# Minibinder variants against a Geobacter STAS/SEC14 domain-containing protein

The target was a STAS/SEC14 domain-containing protein from Geobacter sp. FeAm09.

Target sequence: MTILPHVHDTRSLTVFTAKGELTFDGQMAALRDFYNGTPTADVIWDLRMTSGNRISVVELRKIVVFIKQYADRRPPGRTALVSADNLDFGWGRVVEMYAEIENLPWHIRTFSSMSEATRWING

Starting binder sequence: MSDDDKDDDQLIAFFKNAIEELRKELGELKKELAKKDDDGHHHHHDDDDDDELEKLIKFFSALIRRLEDEIKELARRRKQ

A model of the two together, with the target as the first chain:
Amino acid sequence: MTILPHVHDTRSLTVFTAKGELTFDGQMAALRDFYNGTPTADVIWDLRMTSGNRISVVELRKIVVFIKQYADRRPPGRTALVSADNLDFGWGRVVEMYAEIENLPWHIRTFSSMSEATRWING
Amino acid sequence: MSDDDKDDDQLIAFFKNAIEELRKELGELKKELAKKDDDGHHHHHDDDDDDELEKLIKFFSALIRRLEDEIKELARRRKQ
Repeated sequence: MTILPHVHDTRSLTVFTAKGELTFDGQMAALRDFYNGTPTADVIWDLRMTSGNRISVVELRKIVVFIKQYADRRPPGRTALVSADNLDFGWGRVVEMYAEIENLPWHIRTFSSMSEATRWING
Repeated sequence: MSDDDKDDDQLIAFFKNAIEELRKELGELKKELAKKDDDGHHHHHDDDDDDELEKLIKFFSALIRRLEDEIKELARRRKQ
């Protein structure tokens, strides 16, 4: 009988589905709910059903600063942004750039399909 | 005209607009920093206020540079 060392890495996933126009106040409300609850290590933001995005790239800084305040409350993990639209994809790339510059403890990437995002989350 | 060319053009336009917004914000931050220098360099905890403005300026400058690099890469792909 072999007893192997056990590294316990329990990760769970939250999927947010956004519909309609993405607004700063709406995004902040969803983030507050997520981080004030029990945040998971992995998150998918499914933006494929949005009809527009009113969050400016300057306002994105406020979102990233808010998220950074909770760096200790969320286990390290992965955030996937899934978009069907080139403008949302570009916006997601800016979020990736913000996250790298701020050295957030979890990885953020943008995808054009849920299949790619799910694969990345699980890989 | 391929779908890839249309996608790249839309992304380039988006990133250029983002750079314009960031440059405007960066200009306002630099003006604010310069006003503090003109009023005399004083404060009870000097490094805190100046550090915050300088961090914002460095942050937006870094982001603009990253966006310019992305535009250059997309333009290289399109030009073939």

All structures and all gains, losses and neutral effects described here were computed, not measured.

## Phe14→Ile and Phe60→Trp

Mutating the binder at Phe14→Ile and Phe60→Trp gave a far poorer predicted binder. Phe14, in the first helix, had rested against target Leu87, Gly90 and Trp91, and Phe60, in the second, against target Arg61. The variant could not be placed reliably on the target, and the loss could not be assigned to either mutation.

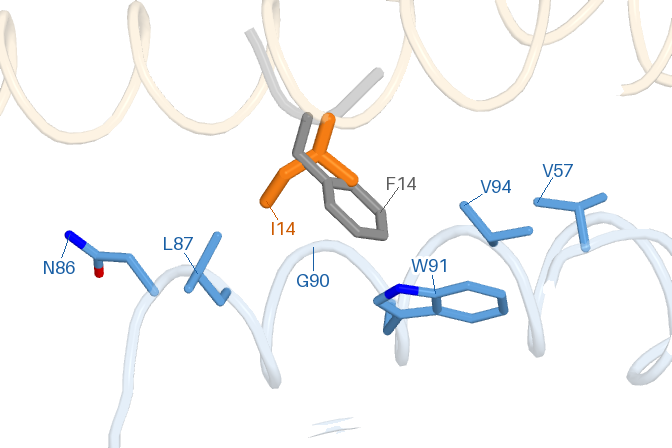
Phe14→Ile near target Leu87, Gly90 and Trp91, with the old side chain gray, the new one orange and target residues blue. Only one of the repeated predictions is pictured each time, with dashes for its possible hydrogen bonds; the text follows the consensus of the predictions, so the two can differ.

## Glu70→Asp

With Glu70→Asp, the design was much less likely to bind, by the model. Glu70, in the second helix, had formed a salt bridge with target Arg93 and touched target Met97. The new complex was too uncertain to interpret, but aspartate keeps the charge and is one carbon shorter, so reach probably mattered.

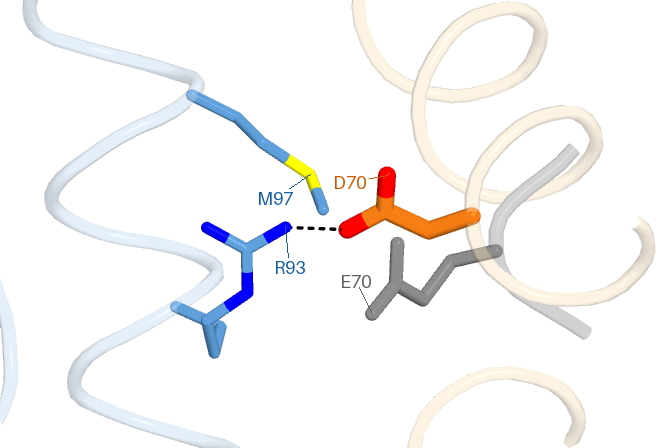
Glu70→Asp beside target Arg93 and Met97.

## Glu21→Ser and Arg66→Val

Glu21→Ser with Arg66→Val made a far poorer predicted binder. Binder Glu21 had touched Val57 in a target loop, while binder Arg66 had lain along target Met97 and paired with target Glu100. Both replacements are shorter, and valine cannot form a salt bridge. No dependable binding arrangement emerged, and either mutation could have been responsible.

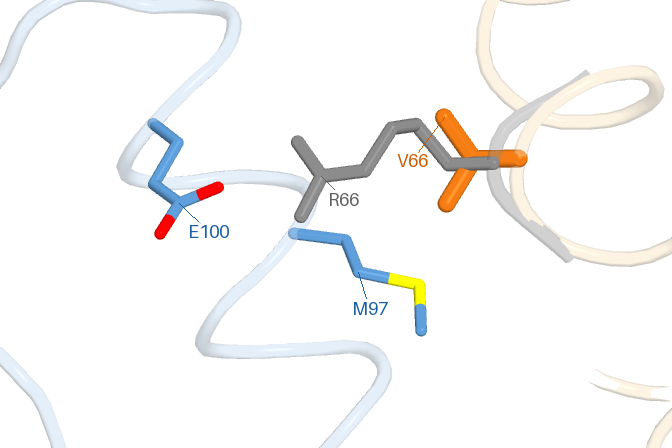
Arg66→Val near target Met97 and Glu100, with the variant laid onto the earlier design's pose.

## Phe14→Leu

Phe14→Leu alone left the design far less likely to bind, by the model, and its position on the target was unresolved. Leucine is hydrophobic too, so the loss suggested a need for ring shape or size. A flat ring can lie close over a helical glycine such as target Gly90 while reaching neighbors like Leu87 and Trp91.

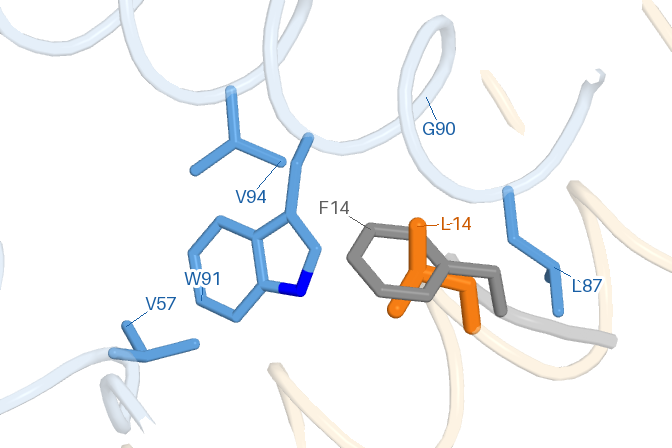
Phe14→Leu among target Val57, Leu87, Gly90, Trp91 and Val94.

## Asp7→Arg and Leu63→Trp

The variant carrying Asp7→Arg and Leu63→Trp was a much poorer predicted binder. Binder Asp7 had hydrogen-bonded to target Asn86, and binder Leu63 had nestled among target Met97, Tyr98 and Ile101. Tryptophan may have been too bulky there, but no trustworthy complex was obtained and the charge reversal at position 7 could also have contributed.

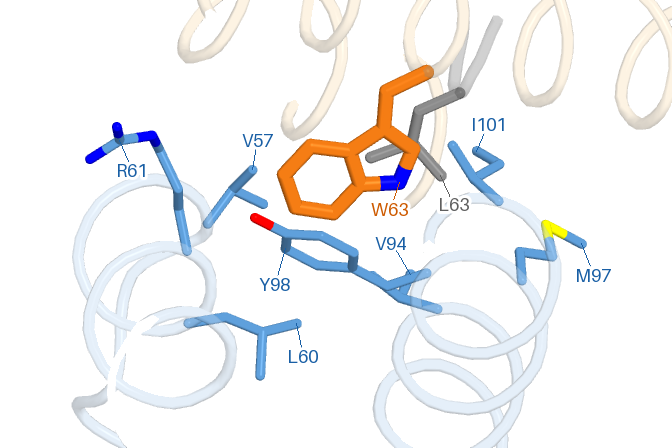
Leu63→Trp near target Val94, Met97, Tyr98 and Ile101.

## Asp7→Leu

Asp7→Leu produced a poorer predicted binder. Leucine, near the start of the first helix, still touched target Asn86 but could not make aspartate's hydrogen bond. A large hydrophobic side chain may have been a poor partner for that polar amide.

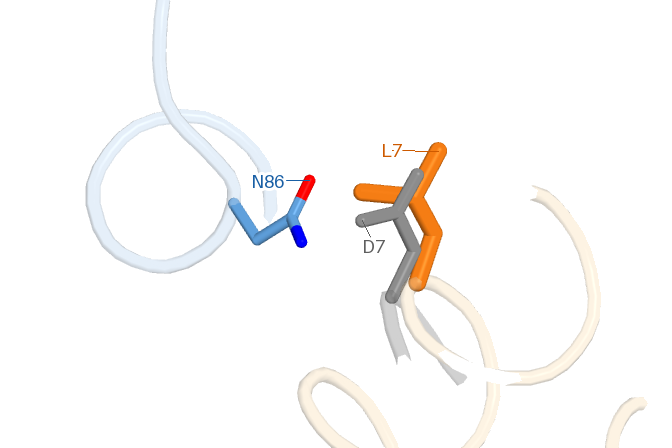
Asp7→Leu next to target Asn86.

## Asp7→Lys

Asp7→Lys made the design much more likely to bind, by the model, and this variant became the parent sequence. Like leucine, lysine touched target Asn86 without the hydrogen bond, so that bond was evidently dispensable. The contacts did not explain the gain.

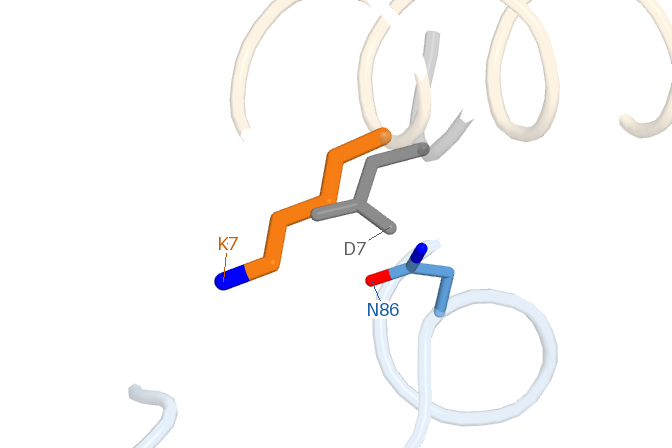
Asp7→Lys next to target Asn86.

## Glu25→Ala

After Glu25→Ala, the design was about as likely to bind, by the model, and the parent sequence was kept. Both side chains touched target Val58 from the first helix. Valine offers no partner for a charge, which may be why a methyl group sufficed.

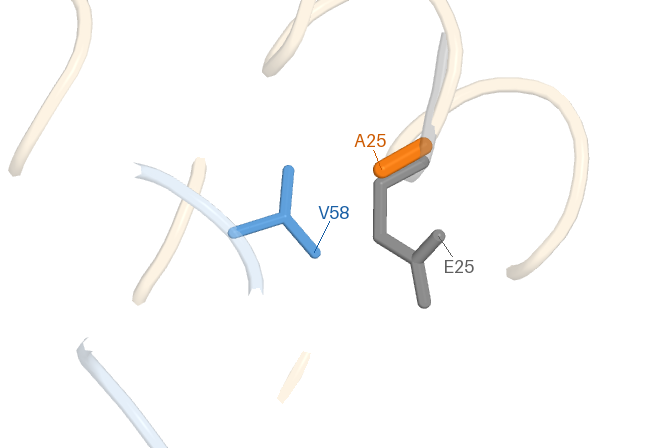
Glu25→Ala beside target Val58.

## Gln10→Glu and Arg66→Lys

Gln10→Glu with Arg66→Lys gave a comparable predicted binder and was not carried forward. Binder Glu10 kept glutamine's hydrogen bond to target Asn86, with less close packing. Binder Lys66 preserved the Met97 contact and Glu100 salt bridge on the target, added Ile101, and avoided arginine's close approach to the positively charged target Arg93. Binder Leu63 also reached target Val94. These conservative mutations probably retained the chemistry that mattered.

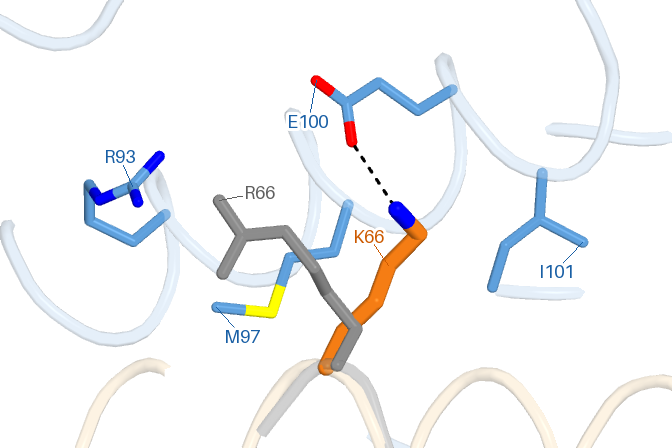
Arg66→Lys among target Arg93, Met97, Glu100 and Ile101.

## Phe14→Glu and Phe59→Trp

The model rated the Phe14→Glu, Phe59→Trp variant far less likely to bind and found no convincing placement for it. Glutamate put a charge where the ring had covered target Leu87, Gly90 and Trp91. Tryptophan enlarged a second-helix side chain that had met target Tyr98, Ile101 and Glu102. Either could have disrupted the interface.

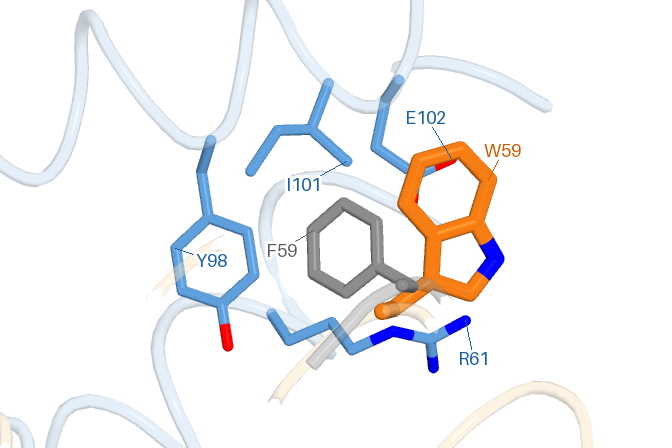
Phe59→Trp near target Arg61, Tyr98, Ile101 and Glu102.

## Phe14→Tyr and Leu63→Met

Combining Phe14→Tyr with Leu63→Met yielded an equally good predicted binder, or nearly so, and the parent sequence stayed. Binder Tyr14 kept the contacts with target Leu87, Gly90 and Trp91, consistent with a need for an aromatic ring. The flexible Met63 retained target Met97, Tyr98 and Ile101 and added Val94, while binder Phe15 gained target Met97. The extra contacts brought no clear benefit.

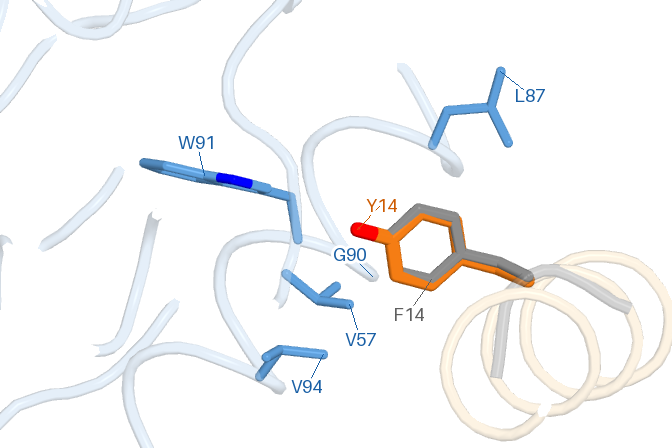
Phe14→Tyr near target Leu87, Gly90 and Trp91.

## Phe15→His and Phe59→Tyr

Phe15→His together with Phe59→Tyr resulted in a far poorer predicted binder. Binder Phe15 had covered target Gly90, Arg93 and Val94, whereas the smaller, more polar histidine only grazed Gly90, Arg93 and Met97. Binder Tyr59 kept phenylalanine's contacts, added target Arg61 and hydrogen-bonded to target Glu102. Elsewhere, binder Ala62 lost target Ile101, and binder Arg66 no longer lay close to target Arg93. Weaker packing at position 15 was a plausible cause, though neither mutation was tested alone.

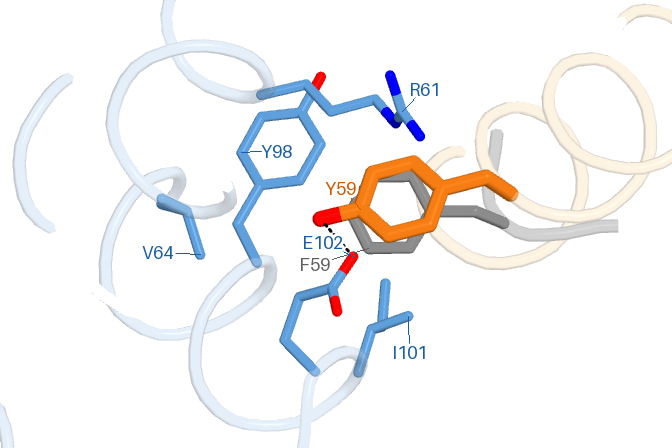
Phe59→Tyr near target Arg61, Tyr98, Ile101 and Glu102.

## Lys7→Ala and Phe59→Leu

Lys7→Ala with Phe59→Leu gave a better predicted binder, and both mutations entered the parent sequence. Binder Ala7 hardly reached target Asn86, which lysine had touched. Binder Leu59 kept target Tyr98, Ile101 and Glu102 and added Arg61, while binder Leu63 gained target Val94. The smaller residue at 59 may have let the second helix settle more snugly, although this variant alone could not separate the two mutations.

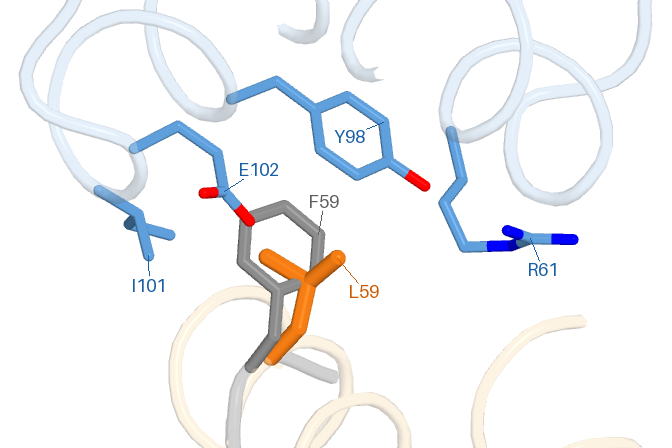
Phe59→Leu among target Arg61, Tyr98, Ile101 and Glu102.

## Leu22→Phe

By the model, Leu22→Phe made the design much less likely to bind. Leucine, in the first helix, had only brushed target Val57, Val58 and Tyr98. Phenylalanine pressed against target Val57 and Val94, but binder Phe14 and Ala18 lost target Val57, and binder Leu59 lost target Arg61. The larger ring seemed to make its contacts at its neighbors' expense.

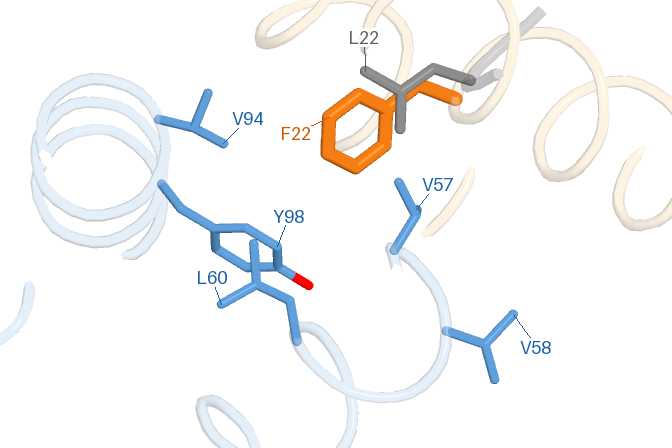
Leu22→Phe near target Val57, Val58, Val94 and Tyr98.

## Ala7→Lys

Restoring lysine with Ala7→Lys left the design a similar predicted binder, so alanine stayed. Lysine reached target Asn86 and Phe89, where alanine had made little contact, to no evident advantage. Because the two residues performed alike alongside binder Leu59, the earlier paired gain most likely came from Phe59→Leu.

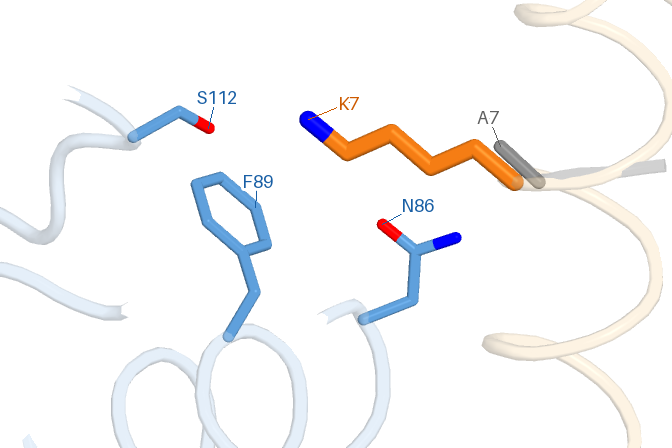
Ala7→Lys near target Asn86 and Phe89.

## Leu63→Ile

The Leu63→Ile variant was roughly as likely to bind as the parent sequence, by the model, and was not adopted. Isoleucine kept target Met97, Tyr98 and Ile101 but lost Val94, while binder Leu22 drew closer to target Val57 and Val58. This site apparently accepted different hydrophobic shapes of similar size.

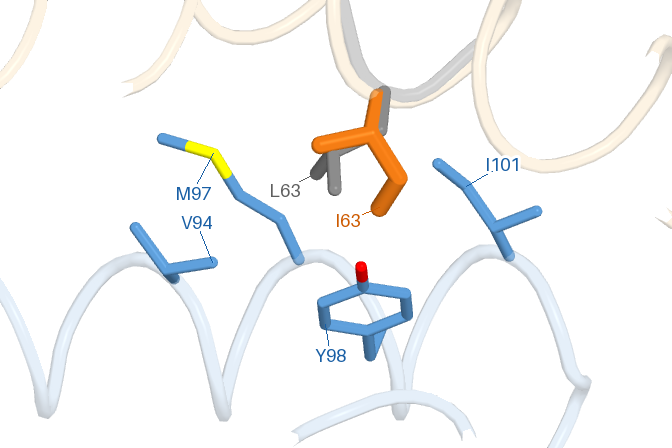
Leu63→Ile among target Val94, Met97, Tyr98 and Ile101.

## The final design and what the target wants

The best design came from the Lys7→Ala, Phe59→Leu variant and differed from the start by Asp7→Ala and Phe59→Leu. It was a far better predicted binder than the starting sequence, with a confidently modelled interface.

Final binder sequence: MSDDDKADDQLIAFFKNAIEELRKELGELKKELAKKDDDGHHHHHDDDDDDELEKLIKLFSALIRRLEDEIKELARRRKQ

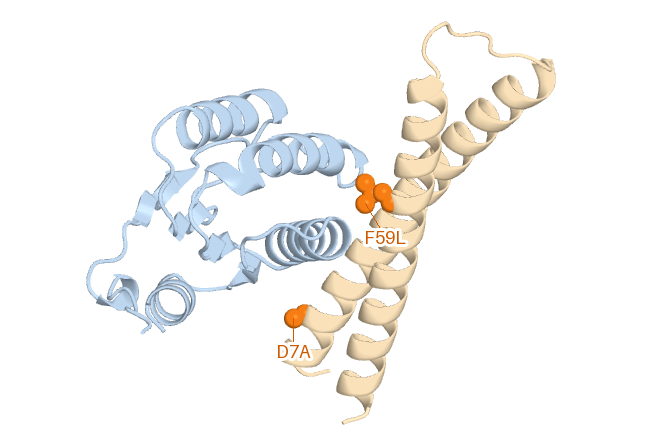
The whole final complex, with the target pale blue, the binder pale orange and the side chains that differ from the start as orange spheres.

The predictions favored two binder helices covering a largely hydrophobic target surface. On the first helix, they favored an aromatic ring at 14 over target Leu87, Gly90 and Trp91, with Phe15 beside it against target Val94. On the second, they favored leucine at 59 and a medium-sized hydrophobic residue at 63 (leucine, isoleucine or, in a paired variant, methionine), facing target Met97, Tyr98 and Ile101.

Long charged side chains suited the neighboring target charges: glutamate at binder position 70 for Arg93, and arginine or lysine at 66 for Glu100. Alanine or lysine served at binder position 7, and position 25 tolerated alanine.

The mutations to avoid, by the model, were Phe14→Leu, Glu70→Asp, Leu22→Phe and Asp7→Leu. Larger rings at binder positions 59, 60 and 63, and histidine at 15, also appeared in much poorer predicted binders, but only alongside other mutations, so their individual costs remained uncertain.